Interviewer: The target is a bacterial RES domain-containing protein, with this sequence: MAAGWRIVPEGRAGDAFIGEGAKMYGGRWNSPGFAVVYGSQHKSLAALEHLVHLNPRTGNRFKAFSFHFPDSLMNSIAPRDLPKDWRQEPPPPSTQRFGDAWVRQARSAVLAVPSIIIPEELNYVLNPAHADFQKITIAKSQDFVFDPRLLSGTKI

The starting binder is a nanobody, with this sequence: QWQLVESGGGLVQAGGSLRLSCTASGFTVSTYSMGWYRQTAGNEREWVAFIYPSGSDNYADSVEGRFTISRDNAKNTVYLQMNSLKPEDTAVYYCAAYVVERRRLSLYTYWGQGTPVTVSS

In silico complex, binder last:
Amino acid sequence: MAAGWRIVPEGRAGDAFIGEGAKMYGGRWNSPGFAVVYGSQHKSLAALEHLVHLNPRTGNRFKAFSFHFPDSLMNSIAPRDLPKDWRQEPPPPSTQRFGDAWVRQARSAVLAVPSIIIPEELNYVLNPAHADFQKITIAKSQDFVFDPRLLSGTKI
Amino acid sequence: QWQLVESGGGLVQAGGSLRLSCTASGFTVSTYSMGWYRQTAGNEREWVAFIYPSGSDNYADSVEGRFTISRDNAKNTVYLQMNSLKPEDTAVYYCAAYVVERRRLSLYTYWGQGTPVTVSS
């Protein structure tokens, strides 16, 4: 049994696991037009993924979800299949094409990918259209607020 | 043709209960994520409750502990049990289904016609 975490702005809690945001804007592992859901192996990693892109106008009220799934639902990228430019900014076509193919081929309900922020840790890509998505349980949301020192431009 | 039909709305006194029903035709409610939304005049629809294919559920803070979403697969119906109703719960309640087509990966949202709920003080 594996667990992951997803943090969303409070106003997006109702559709946090639909994949509309990723479908609309794309992500590192999907092109626009592909409905997928991004999560992280750890709650702290999910928080870091938000911090690097926080807009001061977004506010500081979030909802955190844990989700749980059998390990058998998860595929990983073999090291030899990891695109050489996978860490590029903005997200490169190579990683987007990989994720798009994974979705189209319905390879698994969960894809484990490395985080560009902490490469030793995993992010998860979920496919809501996969037949096994129903085996992913989503816990009730919890309030999440970043420590104000993380948001005030504190010296690092 | 894919349809959602809500029922069970009406007038109720504060502190009372209602159960809303959303019956689907053309698709299976257990396959897709389903939700309840509500709307007051002049405002955007607000999310109330959500149920995922796994049976996992989530609620807006304003209704947590008072409302329960559930699914009866045999009747192809999603319910919203609303307890301890307040005048602030007065709204038109809409059922929604979120359908993702695998090949096109198109997200479609299907809405019911709505069922009005009035909670008197």
């Amino acid at each position: 049994m594996a667990a992951g975490w997803r943090i969303v702005p409070e106003g997006r809690a109702g559709d946090a696991f639909i994949g509309e945001g990723a479908k609309m804007y794309g992500g590192r592992w999907n092109s626009p037009g592909f409905a997928v859901v991004y999560g992280s192996q750890h709650k702290s990693l999910a928080a870091l993924e938000h911090l690097v892109h926080l807009n001061p106008r977004t506010g500081n009220r979030f909802k955190a979800f844990s989700f749980h799934f059998p390990d058998s639902l998860m595929n990983s990228i073999a090291p030899r299949d990891l695109p050489k430019d996978w860490r590029q900014e903005p997200p490169p076509p190579s990683t987007q094409r990989f994720g798009d193919a994974w979705v189209r081929q319905a390879r698994s309900a969960v894809l484990a990918v490395p985080s560009i922020i902490i490469p030793e840790e995993l992010n998860y890509v979920l496919n809501p259209a996969h037949a096994d998505f129903q085996k992913i349980t989503i816990a009730k949301s919890q309030d999440f607020v970043f420590d104000p020192r993380l948001l005030s431009g504190t010296k690092i | 043709q894919w349809q959602l039909v809500e029922s069970g709305g009406g007038l109720v006194q504060a502190g009372g209960s209602l159960r809303l029903s959303c019956t689907a035709s053309g698709f299976t409610v257990s396959t897709y994520s389903m939700g309840w939304y509500r709307q007051t005049a002049g405002n955007e629809r607000e999310w109330v409750a959500f149920i995922y294919p796994s049976g996992s559920d989530n609620y807006a803070d304003s209704v947590e502990g008072r409302f329960t979403i559930s699914r009866d697969n045999a009747k192809n119906t999603v319910y919203l049990q609303m307890n301890s109703l307040k005048p602030e719960d007065t709204a038109v309640y809409y059922c929604a289904a979120y359908v993702v087509e695998r090949r096109r990966l198109s997200l479609y949202t299907y809405w019911g016609q709505g069922t009005p709920v009035t909670v008197s003080s």

Where do the two meet?

Designer: The structures and every effect on binding described here are computed predictions, not measurements. Residues are numbered sequentially along each chain, without an antibody scheme.

The nanobody's CDR2 loop lies along the target from Phe133 to Ser141, where binder Ser54, Ser56 and Asn58 hydrogen-bond to the target backbone. Binder Trp47, Phe50 and Tyr52 cover a target loop running from Ala13 to Ile18. CDR3 reaches target Ile18, Glu20, Lys23, Phe34, Val103 and Ala129.

Interviewer: What does the mutation S54T do in CDR2?

Designer: It is computed to be unfavorable. Binder Ser54 rests against target Gln134 and Thr137 and hydrogen-bonds to the backbone of target Ile136. With threonine, no reliable binding arrangement is predicted. The hydroxyl survives the mutation, so the added methyl group may crowd the site or turn that hydroxyl away. The starting sequence remains the working design, the one each step builds on and is compared with.

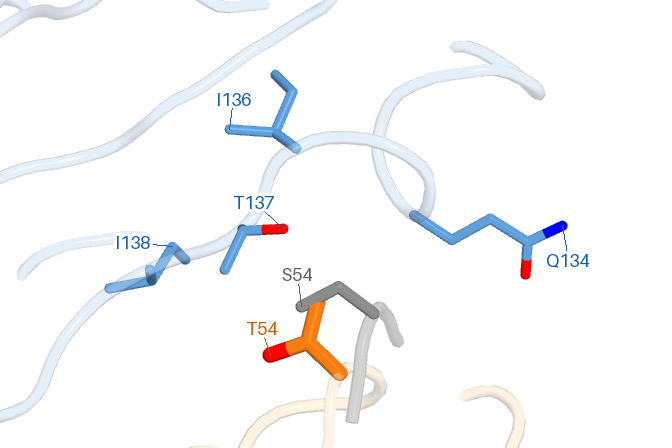
S54T is shown with target Gln134, Ile136, Thr137 and Ile138, with the old side chain gray, the new one orange and the target residues blue. Each close-up shows one of several predicted models, with close polar atoms joined by dashes; the text follows the consensus of the predictions, so the two can differ.

Interviewer: What about L105G, in CDR3?

Designer: This step is computed to be strongly favorable. Binder Leu105 lies against target Phe34 and Val103. Glycine gives up those contacts, and its backbone forms a hydrogen bond with the backbone of target Ala35. Having no side chain probably lets the loop come close enough, or bend far enough, to make that bond. Gly105 joins the working design.

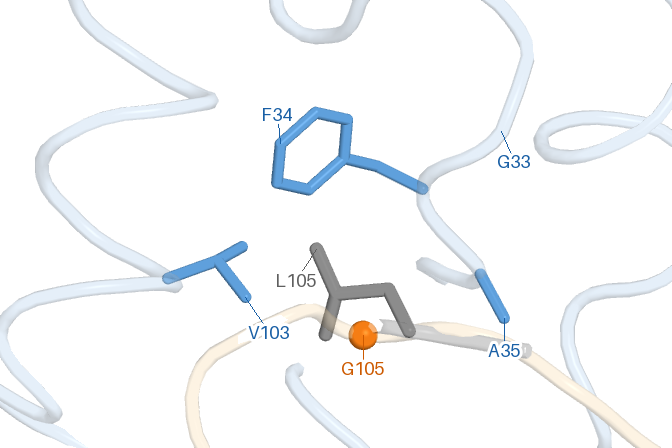
L105G is shown with target Gly33, Phe34, Ala35 and Val103.

Interviewer: And reversing a charge in the same loop, with E101R?

Designer: The reversal is computed to be unfavorable, so the binder keeps Glu101. Glutamate and arginine both only graze target Ala129, and the contacts don't explain the difference.

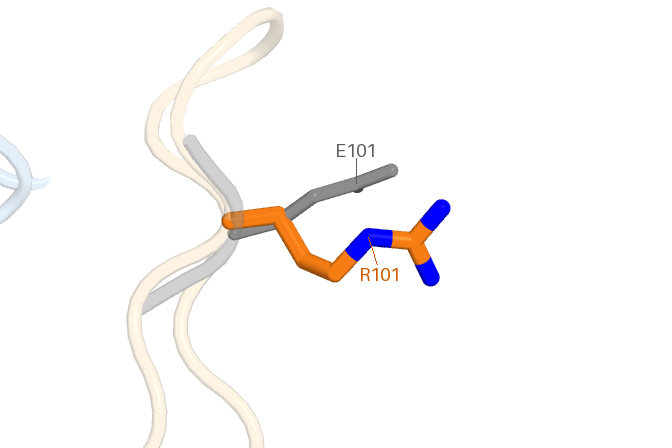
E101R is shown, with no target residue near enough to draw.

Interviewer: How does Y52L fare in CDR2?

Designer: It is computed to be favorable by a wide margin, and Leu52 is carried forward. Binder Tyr52 touches target Phe17 and Ile138 and hydrogen-bonds to the Phe17 backbone. At this step, leucine keeps only the Ile138 contact, but its neighbors adjust. Binder Phe50 leaves target Ile18 for target Phe65 and Ile138, and binder Asn58 gains a hydrogen bond to target Ser141. The salt bridge from binder Asp57 to target Lys140 is lost. The smaller hydrophobic side chain may let CDR2 as a whole settle more snugly, outweighing the polar contacts given up.

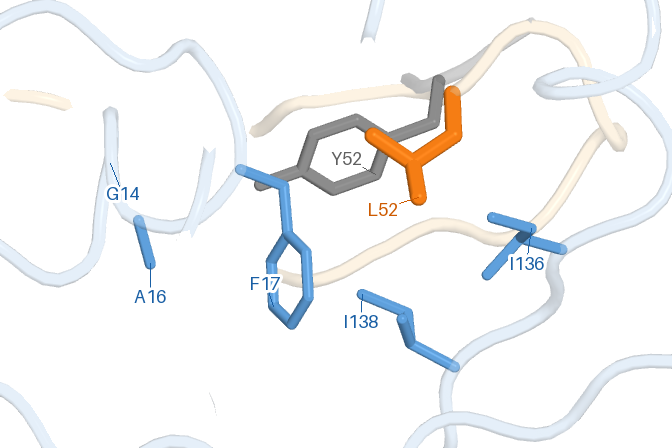
Y52L is shown with target Gly14, Ala16, Phe17, Ile136 and Ile138.

Interviewer: What happens with N58V, further along CDR2?

Designer: That mutation is computed to be strongly unfavorable. Binder Asn58 sits against target Phe65 and hydrogen-bonds to the backbone of target Ala139 and Ser141, with a further bond to Ser141. Valine's side chain cannot form hydrogen bonds, which may be why the variant has no dependable placement on the target. Asn58 stays.

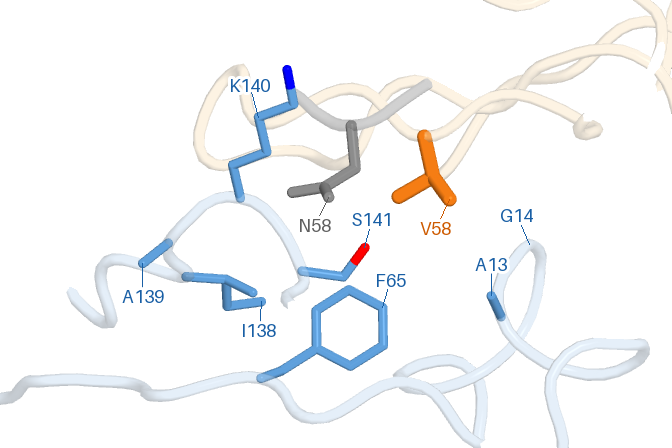
N58V is shown with nearby target residues, including Phe65, Ala139, Lys140 and Ser141.

Interviewer: Suppose the CDR2 proline becomes tyrosine, P53Y?

Designer: The result is computed to be very unfavorable, and the working design is unchanged. Binder Pro53 nestles against target Phe133 and Gln134, whereas the tyrosine complex is too uncertain for its contacts to be read. Proline is compact and restricts the backbone, so a large aromatic replacement could disturb both the fit and the shape of the turn.

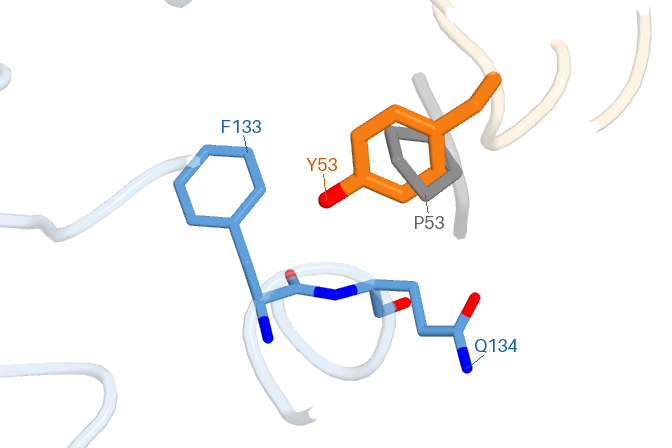
P53Y is shown with target Phe133 and Gln134.

Interviewer: What does S54E do?

Designer: Glutamate there is computed to be strongly unfavorable and is not kept. Serine's contacts with target Gln134, Thr137 and the Ile136 backbone give way to a complex with no clear arrangement. Glutamate is longer and charged, and it lacks serine's hydrogen-bond donor. Together with the threonine result, this suggests a tight spot suited to a small, unbranched side chain bearing a hydroxyl.

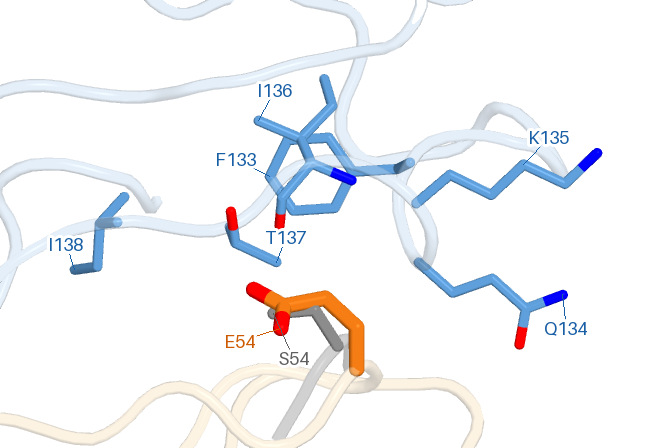
S54E is laid onto the earlier design's pose, beside target residues Phe133 through Ile138.

Interviewer: And an aromatic ring at binder position 58, N58Y?

Designer: This is also computed to be unfavorable by a large margin, so asparagine remains. Tyrosine might in principle pair with the ring of target Phe65, but no trustworthy pose emerges. With both valine and tyrosine faring badly, the likely requirement is an amide of suitable length to reach target Ala139 and Ser141.

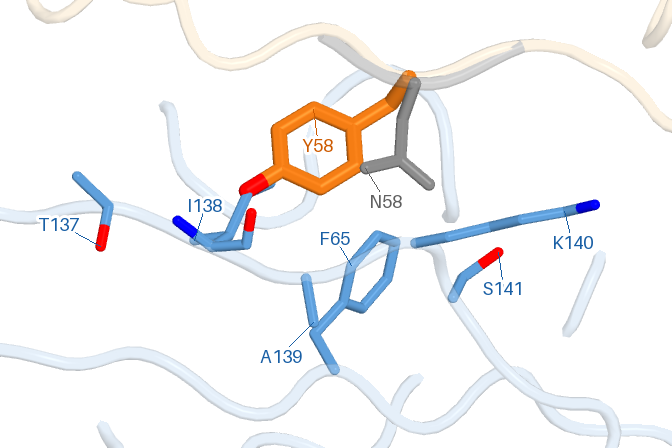
N58Y is laid onto the earlier design's pose, beside target Phe65 and Thr137 through Ser141.

Interviewer: Over in CDR3, what comes of R104N?

Designer: It is computed to be about neutral, and the working design keeps its arginine. Binder Arg104 only brushes target Gly33 and Phe34, and asparagine does the same. Elsewhere, binder Ser56 picks up a contact with target Thr137, and binder Asn58 with target Lys140, without an evident benefit. The long, positive side chain seems dispensable here.

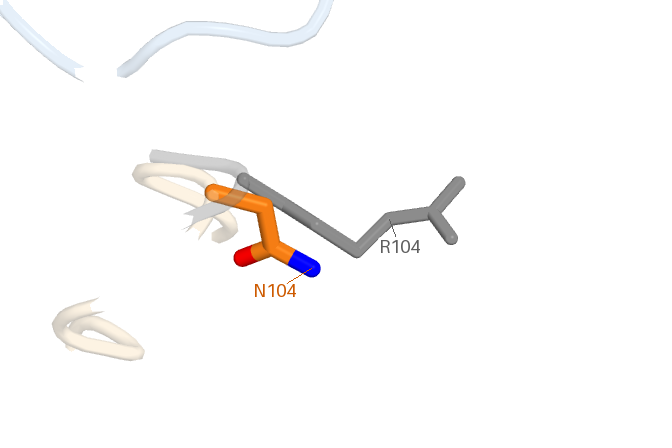
R104N is shown, with no target residue near enough to draw.

Interviewer: What about its neighbor, with R103D?

Designer: That step is computed to be strongly unfavorable and is set aside. Binder Arg103 makes only glancing contact with the target's Arg104, yet the aspartate variant cannot be placed with any certainty. An acid near a target arginine looks attractive on charge alone, and the faint original contact does not account for the loss.

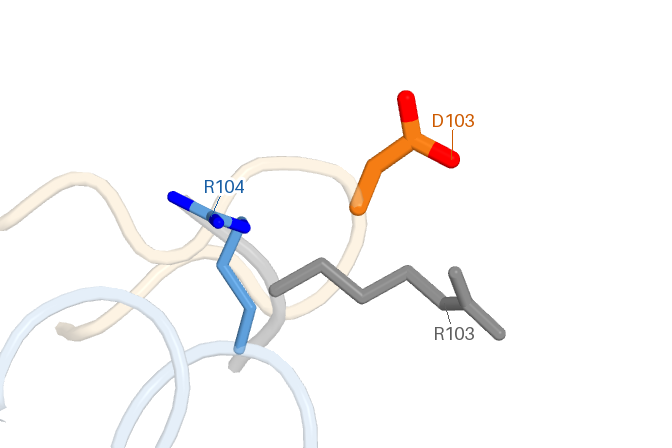
R103D is laid onto the earlier design's pose, beside target Arg104.

Interviewer: How does CDR1 respond to S33P?

Designer: The predicted binding is essentially unchanged, so Ser33 stays. That binder serine lies just within reach of target Ile18 and Phe133, while proline's ring makes fuller contact with Ile18. Binder Asn58 also meets target Lys140, but binder Asp61 comes near target Glu10, another negative charge. These effects may cancel, or each may simply matter little.

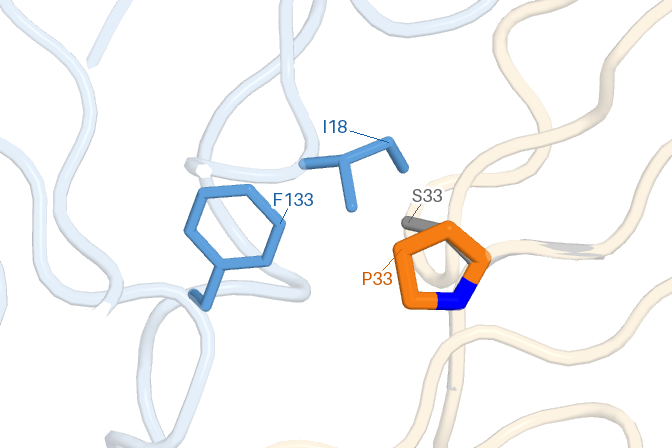
S33P is shown with target Ile18 and Phe133.

Interviewer: And threonine at binder position 104, R104T?

Designer: Threonine is computed to be favorable, and it enters the working design. Like arginine, it scarcely reaches target Gly33 and Phe34. Binder Asn58 gains contact with target Lys140, but that also happens in the neutral R104N and S33P steps, so the contacts leave the gain unexplained. One possibility is that threonine, which branches closer to the backbone than arginine or asparagine, steadies the loop beside binder Gly105.

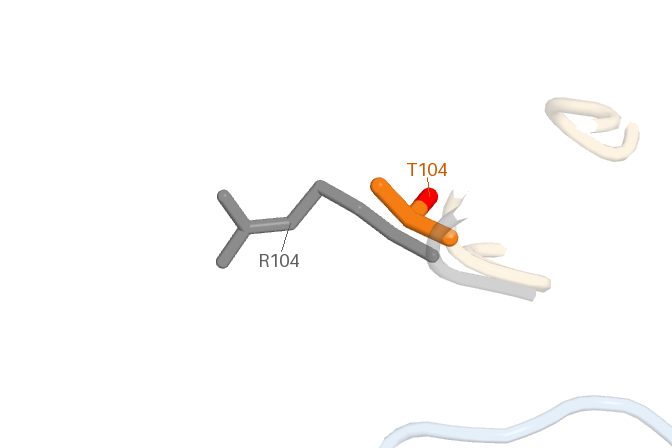
R104T is shown, with no target residue near enough to draw.

Interviewer: What does adding a hydroxyl do, with F50Y in CDR2?

Designer: It is computed to be highly unfavorable. Binder Phe50 fits among target Gly14, Phe65 and Ile138, and with tyrosine the prediction no longer settles on a convincing complex. This nonpolar patch probably offers the hydroxyl neither room nor a hydrogen-bond partner. Phenylalanine is retained.

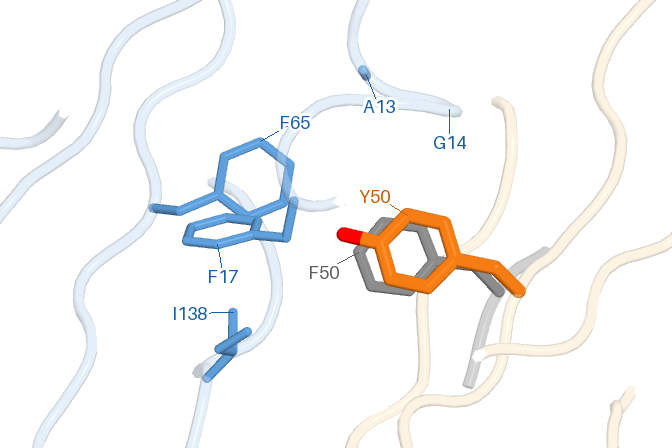
F50Y is shown with target Ala13, Gly14, Phe17, Phe65 and Ile138.

Interviewer: What if CDR3 takes a glycine, with R103G?

Designer: The effect is computed to be strongly unfavorable, so the binder keeps Arg103. Its light touch on target Arg104 disappears, and glycine makes no consistent contact with the target. The binder also shifts, separating its Ser54 from target Gln134 and its Leu107 from target Ala35, and breaking a salt bridge between its framework Glu64 and target Lys140. Since aspartate is costly here too, arginine may help maintain the loop's shape in a way its target contacts don't reveal.

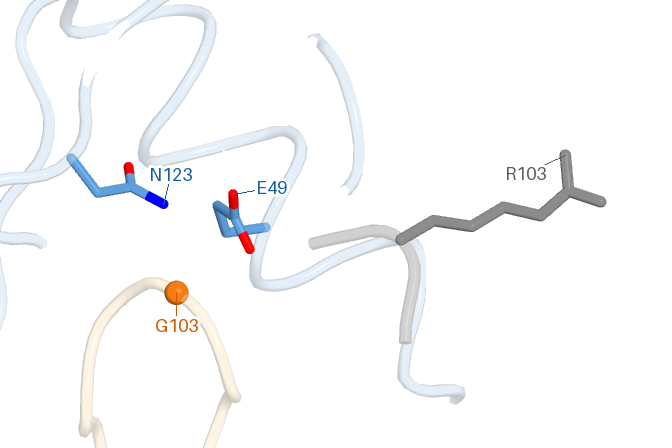
R103G is shown with the old binder laid onto the new pose, beside target Glu49 and Asn123.

Interviewer: How does P53N turn out in CDR2?

Designer: It is computed to be very unfavorable, and proline stays. Binder Pro53 contacts target Phe133 and Gln134, while asparagine holds on to Gln134 alone. A polar amide is probably a poor substitute for proline's ring against Phe133 and, like tyrosine, it removes the constraint on the backbone.

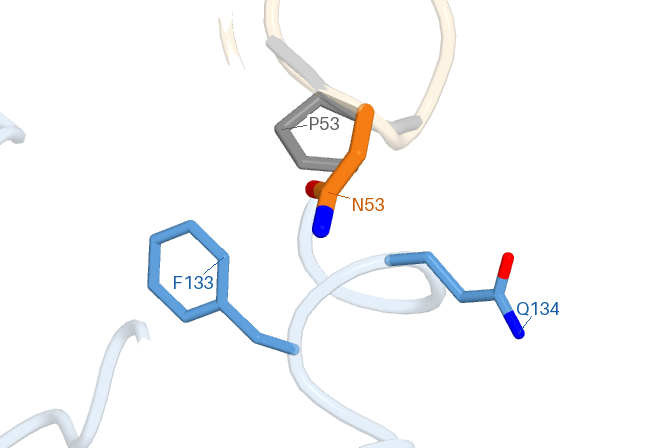
P53N is shown with target Phe133 and Gln134.

Interviewer: Which design ranks highest overall?

Designer: The one carrying Y52L, R104T and L105G. It is computed to be far more favorable than the start, and its interface is predicted with confidence.

Its sequence is: QWQLVESGGGLVQAGGSLRLSCTASGFTVSTYSMGWYRQTAGNEREWVAFILPSGSDNYADSVEGRFTISRDNAKNTVYLQMNSLKPEDTAVYYCAAYVVERRTGSLYTYWGQGTPVTVSS

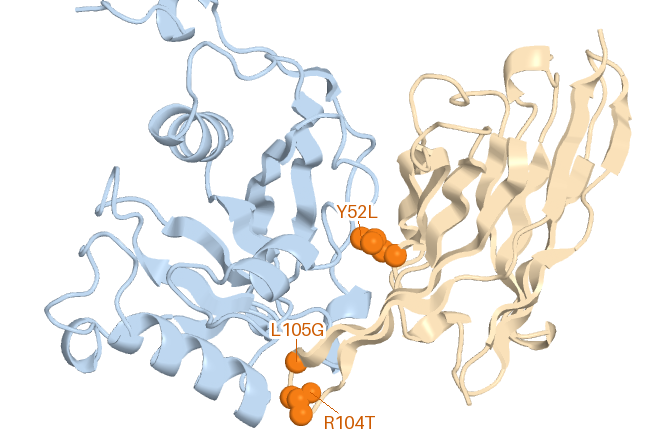
The whole final complex is shown with the target pale blue, the binder pale orange and the side chains that differ from the start as orange spheres.

Interviewer: So what does this target want from a binder?

Designer: The predictions favor a CDR2 closely matched to the target backbone from Ile136 to Ser141, with the short polar side chains of binder Ser54, Ser56 and Asn58 supplying hydrogen bonds. Around them, they favor nonpolar binder residues of particular shapes: Phe50 against target Gly14, Phe65 and Ile138, Pro53 against target Phe133 and Gln134, and leucine over tyrosine at position 52, which meets target Phe17 and Ile138 in the final complex.

In the binder's CDR3, they favor Gly105 for backbone pairing with target Ala35, threonine at 104, and keeping Glu101 and Arg103 despite their sparse contacts. Binder Trp47, Tyr98, Val100, Arg102 and Leu107 fill out the modelled interface, with salt bridges from binder Asp61 to target Lys63 and from binder Glu64 to target Lys140. Like Ser56, these are never varied, so their importance rests on contacts alone.

The predictions argue against extra bulk at binder position 54, a hydroxyl on Phe50, a hydrophobic or aromatic replacement for Asn58, and giving up Pro53 or Arg103.